# Fitting a nanobody to a plant leucine-rich repeat protein

The target is a disease resistance R13L4/SHOC-2-like LRR domain-containing protein from flowering plants (Mesangiospermae), and the sequence here may be just one domain of it. The site lies toward its N-terminal end, where helix, strands and loops present several arginines among acidic, small polar and hydrophobic residues.

Target sequence: MGCCTSRSSDSPASRVTRWRSTGIVALRDARLKVVPNEVLQVGNSLRTLDLTNNKIVEIPQEIGKIVNMQRLVLAGNLIEIIPADIGYLRNLKILTLDRNRITILPEELGSLSNLQQLTISQNSLLCLPKSVGDLRNMLLLNVSDNKLNAFPESIGGCNSLEELQANASPRPTERLQGSSEHITARQSNLNGPVPANGWIRGI

Starting nanobody: QVQLQESGGGLVQAGGSLRLSCAASGSNSLWLNWGWYRQAPGKQREFVAISFDDDDLDAGSVKGRFTISRDNAKNTVYLQMNSLEPEDTAVYYCNVEEGAGQYWGQGTQVTVSA

In silico complex, binder last:
Amino acid sequence: MGCCTSRSSDSPASRVTRWRSTGIVALRDARLKVVPNEVLQVGNSLRTLDLTNNKIVEIPQEIGKIVNMQRLVLAGNLIEIIPADIGYLRNLKILTLDRNRITILPEELGSLSNLQQLTISQNSLLCLPKSVGDLRNMLLLNVSDNKLNAFPESIGGCNSLEELQANASPRPTERLQGSSEHITARQSNLNGPVPANGWIRGI
Amino acid sequence: QVQLQESGGGLVQAGGSLRLSCAASGSNSLWLNWGWYRQAPGKQREFVAISFDDDDLDAGSVKGRFTISRDNAKNTVYLQMNSLEPEDTAVYYCNVEEGAGQYWGQGTQVTVSA
């Protein structure tokens, strides 16, 4: 009865089948206000979801059912809240939340035991959850351009961390004094705390 | 609207190589998700390879023999096809995803003779 009449000529069911075969959904700059139901229909074959530069406000709790996801890219949206269900994504390696409106992260973030890269620059973060120290495989943490005053003491548990970017908050940072600039920390196979006043790692 | 122009198909003997090209106009290639698909007579269209940012993925049936690559300056994607077998005979389609839409080329015939 209905007609999918655009020159893109792709029905939702047809593209779900293709997405299942590739494991990749990329809907960038698509003026999305919600995560489309078709994305959820891809199910456990979905490994990479990229919704960069949309107008998404809410991440549905059902995201946590996509347990084989390895990369979740939600940069450039209007997200304020990250659902606790994110913690079910135990295979997630890359989480990109840059340029959103996030003020806090759920403690369930620490359940992302395979997470290697967490970028959440240009948000309104007030603090990091204590559970951030449970991210033992994390290599890169970027929380630049937020409202952080300090890191939780648990950050020392990030034993694999090689790069920490936490450029200055607009608030005075007594514990981060001298660390308001781009901070980069390298930690490879070495046991030790992540320096609060790291330095920029050149290539 | 994205418009796709494919080239490079043809007849080749088994064990040979071909390089397919697909040029896009009407969009910025840095943000396009490129794909190659193929359809043999009497079969359903199947995924061959996709290029997404710096990630490439090929189908298991062609793994190791076909390589997707892109030239962003030319808004072009390539499919290098090596060690061709008669089972690779099909019409090959370039696909681009941009936003919520998908665009397809007209297809180019690849025929691999024994």
């Amino acid at each position: 009865m209905g007609c999918c009449t655009s020159r893109s000529s792709d029905s939702p069911a047809s593209r779900v089948t293709r997405w299942r075969s590739t494991g990749i959904v990329a809907l960038r700059d698509a003026r999305l206000k919600v995560v489309p139901n078709e994305v959820l229909q891809v199910g456990n074959s979905l490994r990479t979801l990229d919704l960069t530069n949309n107008k998404i406000v809410e991440i549905p709790q059902e995201i946590g059912k996509i347990v084989n996801m390895q990369r979740l890219v939600l940069a450039g949206n209007l997200i304020e809240i990250i659902p606790a269900d994110i913690g079910y994504l135990r295979n997630l390696k890359i989480l990109t939340l840059d340029r959103n409106r996030i003020t806090i992260l759920p403690e369930e973030l620490g359940s992302l035991s395979n997470l290697q890269q967490l970028t959440i620059s240009q948000n309104s973060l007030l603090c990091l959850p204590k559970s951030v120290g449970d991210l033992r495989n994390m290599l890169l943490l970027n929380v630049s351009d937020n409202k952080l005053n300090a890191f939780p003491e648990s950050i020392g548990g990030c034993n694999s961390l090689e790069e920490l970017q936490a450029n200055a908050s607009p608030r005075p940072t007594e514990r981060l004094q001298g660390s308001s600039e781009h901070i980069t920390a390298r930690q490879s196979n070495l046991n030790g705390p992540v320096p609060a006043n790291g330095w920029i790692r050149g290539i | 609207q994205v418009q796709l122009q494919e080239s490079g198909g043809g007849l080749v003997q088994a064990g040979g190589s071909l390089r397919l090209s697909c040029a896009a106009s009407g969009s910025n290639s840095l943000w396009l998700n490129w794909g190659w698909y193929r359809q043999a007579p009497g079969k359903q269209r199947e995924f061959v390879a996709i290029s997404f940012d710096d990630d490439d993925l090929d189908a298991g049936s062609v793994k190791g023999r076909f390589t997707i690559s892109r030239d962003n300056a030319k808004n072009t994607v390539y499919l290098q096809m090596n060690s061709l077998e008669p089972e690779d005979t099909a019409v090959y389609y370039c696909n681009v995803e941009e936003g919520a839409g998908q665009y397809w080329g007209q297809g180019t015939q690849v025929t691999v003779s024994a």

Residues are numbered sequentially along each chain, not by an antibody scheme. Every edit is to the binder, within its binding loops CDR1, CDR2 and CDR3, and each variant is built on the running best and compared with it. All structures, and all gains, losses and unchanged results, are computed estimates rather than measurements.

## CDR2 and the surface it faces

What happens when L57F puts an aromatic ring into CDR2? The edit is predicted to be harmful. In the starting design, binder L57 rests against T22 in a helical part of the target, whereas the variant cannot be placed with confidence. A rigid ring may fit this spot less well than a branched leucine, which stays.

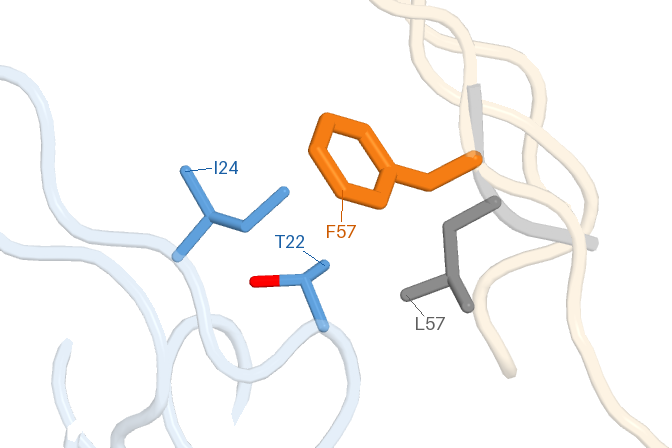
L57F beside target T22 and I24, with the old side chain gray, the new one orange and target residues blue. Dashes in these pictures mark polar contacts in a single prediction; only those that persist from model to model count as bonds in the text.

How does the binder fare with D53N in CDR2 and G99A in CDR3? The modelled interaction gets weaker. Binder D53 forms a salt bridge with target R28, though it also lies near the like charge of target D50, while binder G99 skims the target from A26 to A30. Asparagine gives up the charge and alanine adds a methyl group where room may be short. With no reliable structure for the variant, either could be responsible, and both are dropped.

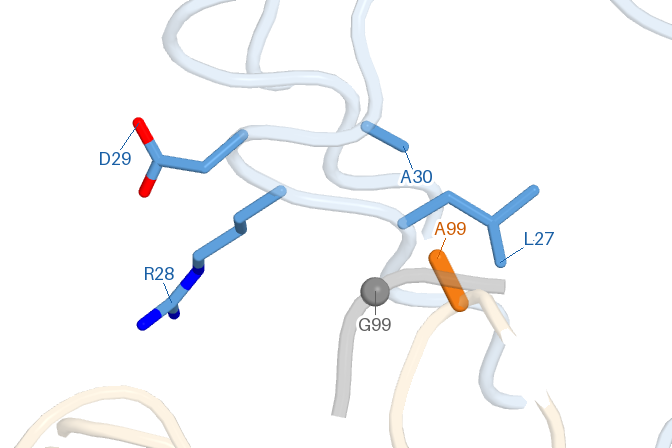
G99A beside target L27, R28, D29 and A30.

What does D55I, an exchange of acid for hydrocarbon in CDR2, bring? It brings a predicted gain. Binder D55 forms a salt bridge with R71 on a target strand. Isoleucine instead lies against that arginine, and the neighboring binder D54 takes over the bridge, although binder F52 loses contact with target T48.

Arginine has a hydrocarbon stem as well as a charged tip, so the binder plausibly benefits from adding nonpolar contact while keeping a charge pair. This variant becomes the running best.

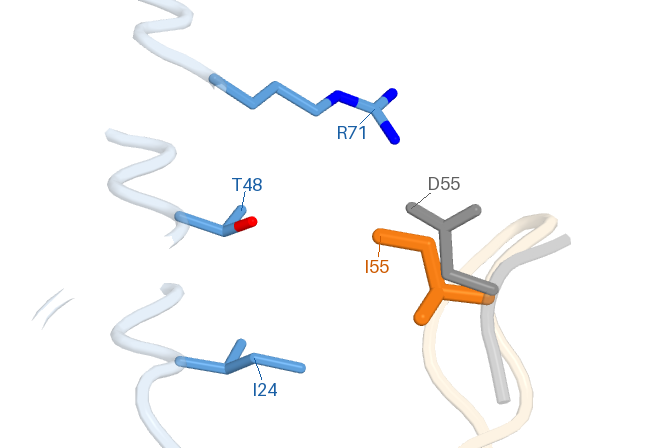
D55I with target I24, T48 and R71.

What is the effect of F52Y, which adds a single hydroxyl to CDR2? It is predicted to boost binding. Binder F52 lies against target I24, A26, R28 and D50. Tyrosine keeps I24, A26 and D50, trades packing against R28 for T48, and forms a hydrogen bond to D50. It seems to suit a strand surface where hydrophobic residues adjoin an acid, and F52Y is carried forward with D55I.

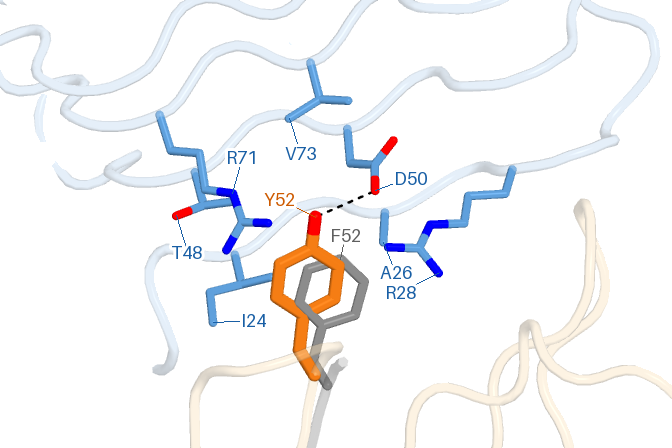
F52Y among target I24, A26, R28, T48 and D50.

Where do Y52E in CDR2 and Y103V in CDR3 lead? They lead to a large predicted loss. Binder Y103 has no lasting contact with the target, while Y52 covers the strand surface and bonds to target D50. Glutamate removes the ring and would bring a negative charge near that acid. This is a plausible cause, but the variant has no dependable placement and the valine may also contribute.

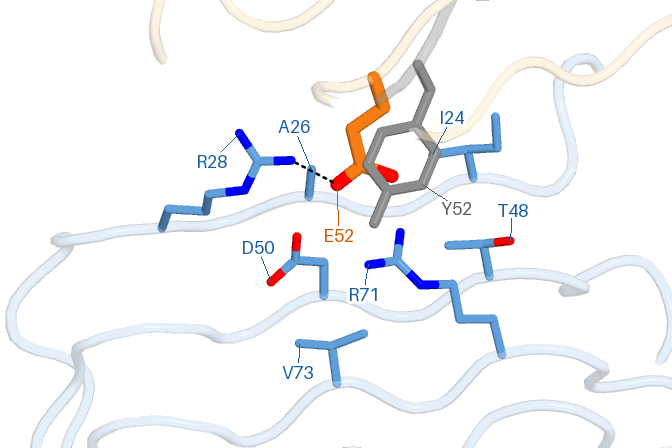
Y52E with target I24, A26, T48 and D50.

## CDR3 and the aromatic position in CDR2

Suppose I55Y in CDR2 is combined with A100V in CDR3: what follows? The variant is far inferior by the score. In the running best, binder I55 leans on target R71, and binder A100 only grazes target R15, L27 and A30. Both replacements are bulkier and could crowd the interface, but no convincing complex emerges to tell their effects apart.

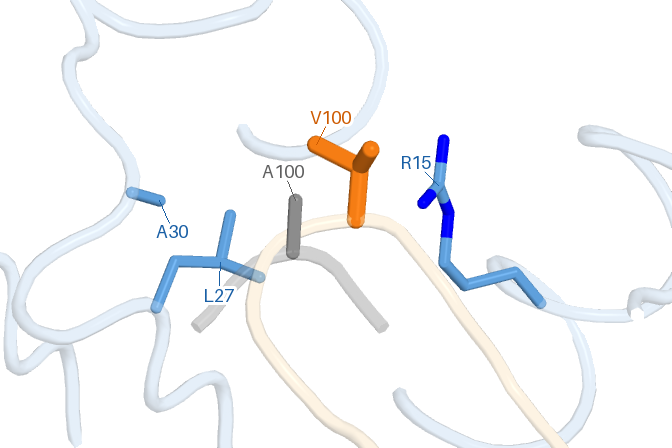
A100V near target R15, L27 and A30.

What about G99L alone, in CDR3? It is predicted to diminish binding sharply. Binder G99 brushes target A26 and the loop from L27 to A30, and with leucine the binder's position becomes uncertain. Glycine takes up minimal room and permits backbone angles that other residues resist, so a light contact need not mean there is space to fill.

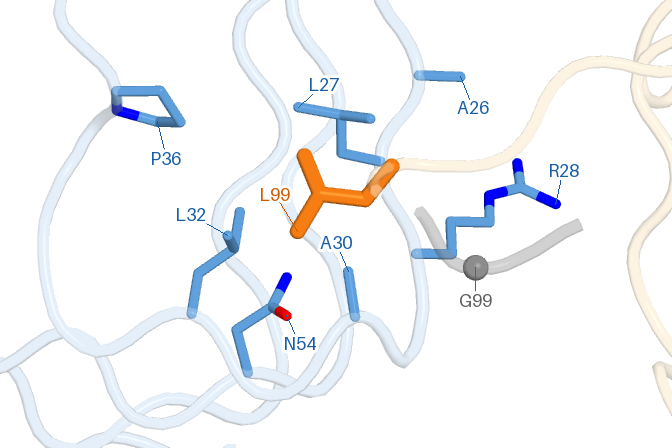
G99L laid onto the earlier design's pose, near target A26, L27, R28, A30 and L32.

How does Y52G, which removes a CDR2 side chain entirely, turn out? The modelled interaction becomes much weaker. Glycine can reproduce neither the tyrosine's packing against target I24, A26, T48 and D50 nor its hydrogen bond, and the variant finds no well-defined fit. Because this edit comes alone, it supports a central role for binder Y52, perhaps in shaping the loop as well as touching the target.

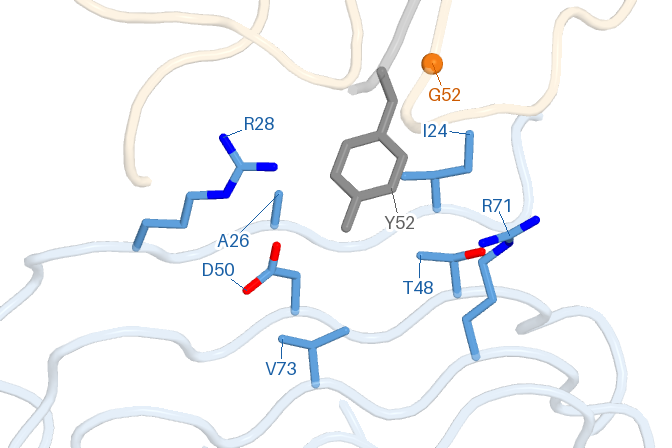
Y52G facing target I24, A26, T48 and D50.

What comes of E97W, near the start of CDR3? The edit is predicted to be very harmful. Binder E97 makes a salt bridge to R18 and a hydrogen bond to W19, both in a helical stretch of the target. Tryptophan is much larger and carries no charge, and its placement is unresolved. The likely lesson is that extra surface does not replace well-matched polar partners here.

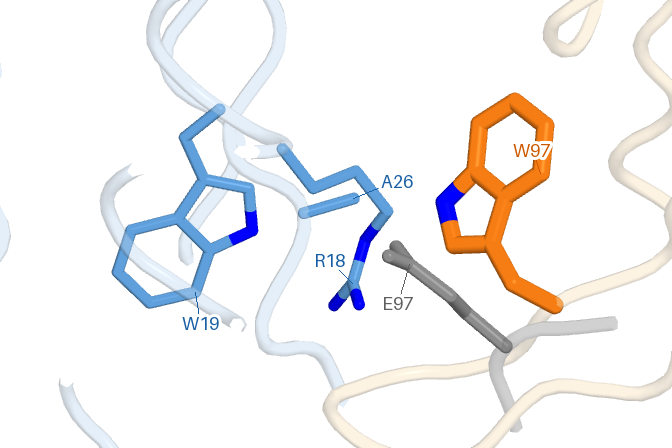
E97W with target R18, W19 and A26.

What if Y52F restores the original CDR2 ring while Y103D adds an acid to CDR3? The predicted loss is large. Phenylalanine cannot make the hydrogen bond to target D50, yet the earlier D55I design also has F52 and forms a defined complex, which this variant does not. Those two differ only by Y103D, which implicates the aspartate. Contacts do not explain why, since binder Y103 has no consistent target partner, though it may support the loop's shape.

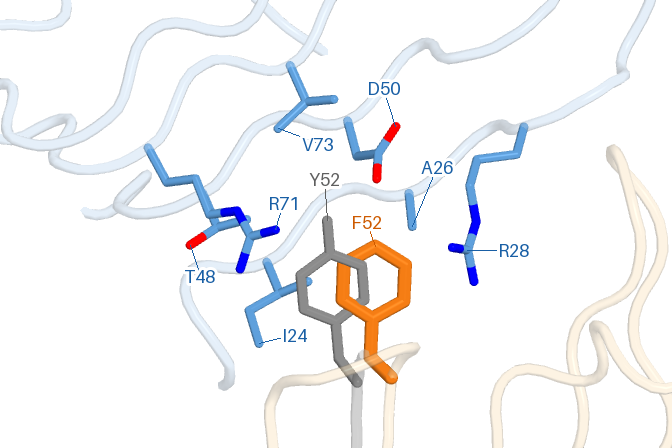
Y52F among target I24, A26, R28, T48 and D50.

How does CDR3 respond to two tryptophans, G99W and Q102W? By the score, the result is far inferior to the running best. Binder Q102 lies against target R15 and hydrogen-bonds to R18, while binder G99 sits lightly on the target loop. The variant yields no trustworthy arrangement. Given G99L, bulk at position 99 may be enough to account for this, so the effect of Q102W remains unknown.

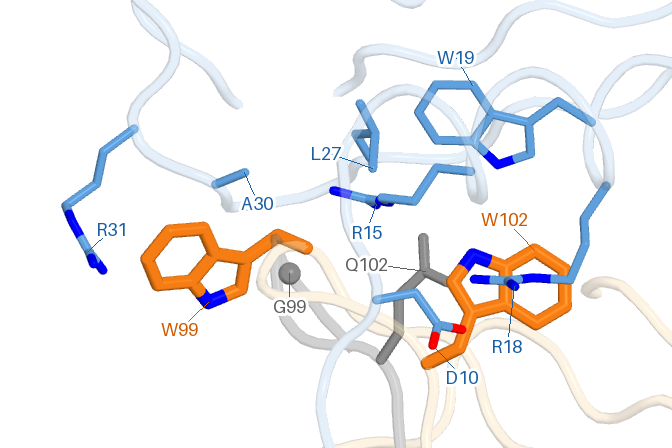
Q102W and G99W with target D10, R15, R18, W19, L27 and A30.

What does the CDR3 edit G99I do on its own? It greatly weakens the modelled interaction. The glycine's glancing approach to target A26 through A30 gives way to a complex that cannot be modelled with confidence. Isoleucine branches closer to the backbone than leucine but fares similarly, suggesting that the position needs glycine's smallness or flexibility. The running best still carries only D55I and F52Y.

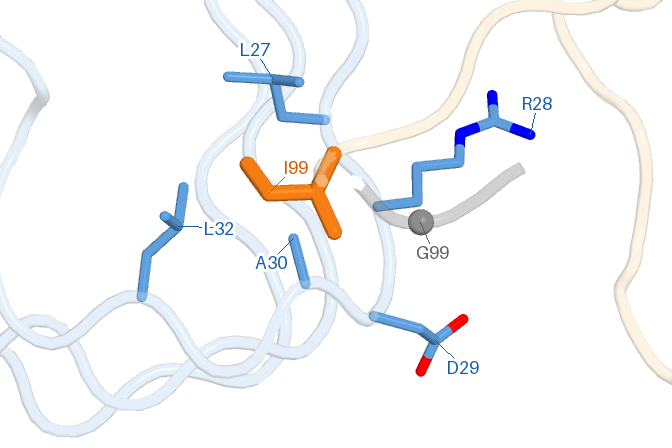
G99I laid onto the earlier design's pose, beside target L27, R28, D29, A30 and L32.

What is the result of editing two CDR3 neighbors, G101T and Q102A? The pair gives a large predicted gain. Binder G101 has no steady partner, and threonine only grazes target S8. Alanine gives up the glutamine's packing on target R15 and hydrogen bond to R18, making faint contact with R7, S8, D10 and R18.

CDR2 changes too: binder I55 now also meets target I24 and T48, while binder Y52 loses T48 and binder D53 loses its bridge to target R28. The local contacts do not explain so large a gain. A reshaped CDR3 may let the binder settle differently, but neither edit can be credited alone. Both join the running best.

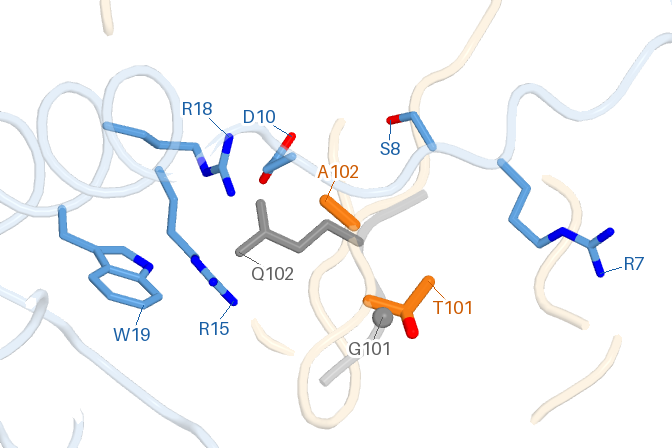
Q102A and G101T near target R7, S8, D10, R15 and R18.

## CDR1 and CDR2 around target A26 and R28

What happens when W31F shrinks an aromatic side chain in CDR1? It is predicted to diminish binding. Binder W31 rests on target R28, whereas phenylalanine holds no steady contact. Binder D53 regains its bridge to R28, but binder I55 loses target I24. Tryptophan's broad, electron-rich ring probably makes the better partner for arginine, and it stays.

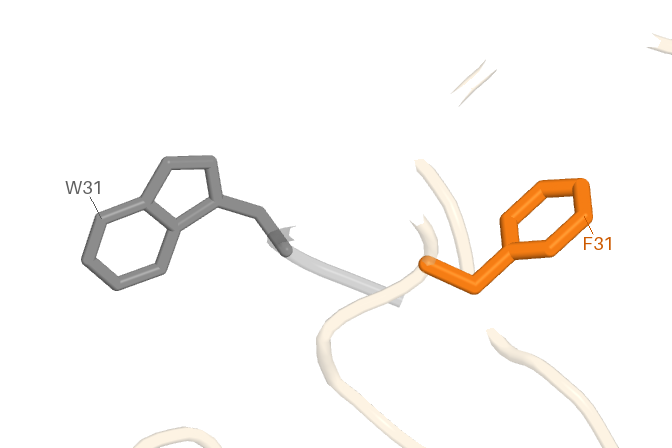
W31F, with the old binder laid onto the new pose and no target residue close enough to be drawn.

How does a proline fare in CDR1, as N33P? It is predicted to be harmless, with no clear gain either. Binder N33 just brushes target I24 and A26, and proline settles against A26. Binder E97 and A100 gain packing on target R18 and R15, respectively, while binder W31 loses target R28 and binder I55 loses target I24. These changes appear to cancel, and the running best keeps N33.

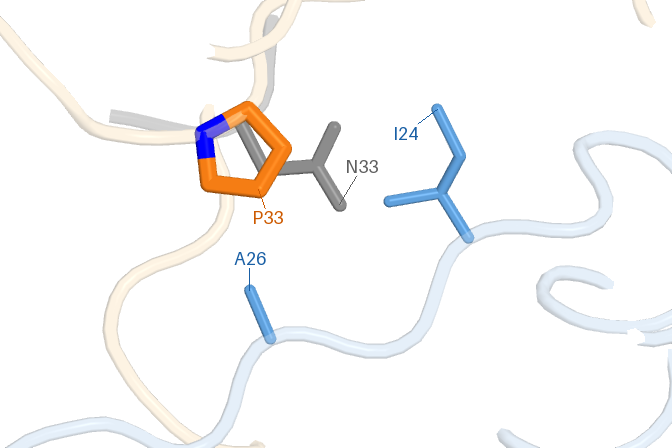
N33P beside target I24 and A26.

What does D53L, another CDR2 exchange of acid for hydrocarbon, bring? It brings a predicted loss. In the running best, binder D53 only grazes target R71, and leucine makes similarly faint contact with target R28 and D50. The contacts offer little explanation, although an acid may be useful near these arginines even without a steady salt bridge. The edit is dropped.

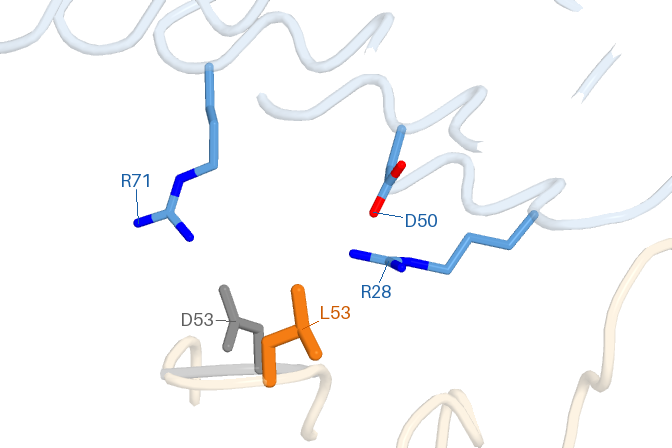
D53L with target R28, D50 and R71.

## The whole interface

The overall best design carries F52Y, D55I, G101T and Q102A. It is far superior to the starting nanobody by the score, and its interface is predicted with confidence.

Its sequence: QVQLQESGGGLVQAGGSLRLSCAASGSNSLWLNWGWYRQAPGKQREFVAISYDDIDLDAGSVKGRFTISRDNAKNTVYLQMNSLEPEDTAVYYCNVEEGATAYWGQGTQVTVSA

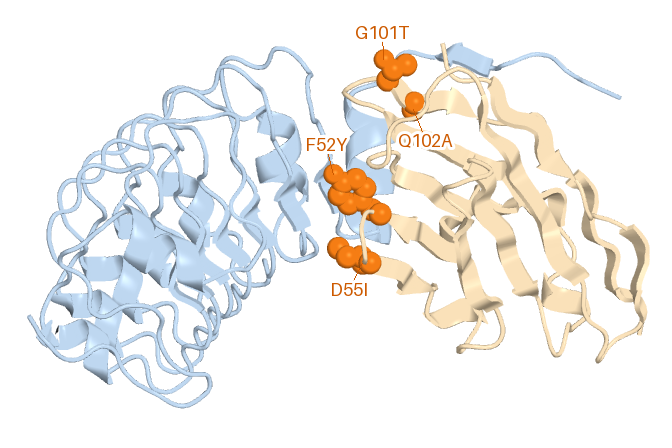
The whole final complex, with the target pale blue, the binder pale orange and side chains that differ from the start as orange spheres.

On the target's strands, the predictions favor a tyrosine at binder position 52, covering target I24, A26 and D50 and hydrogen-bonding to D50 and the nearby R28. Beside it they favor a branched hydrophobic residue, binder I55, against target I24, T48 and R71, with the acidic binder D54 pairing with R71. The large ring of binder W31 covers target R28.

On the helical side, they favor an acid at binder position 97 for target R18 and W19. Binder Y37 and W104 also meet target R18, binder F47 meets target S21 and T22, and binder I50 meets target T22 and I24, though no variant tests these four. In CDR3, the preferred combination is glycine at 99 with T101 and A102 as a pair.

The predictions argue against bulk at binder position 99, removing the ring at 52, tryptophan at 97, phenylalanine at 31 or 57, leucine at 53 and, probably, an acid at 103. Binder residues with little direct contact, such as G99, D53 and Y103, deserve as much care as those that visibly carry the interface.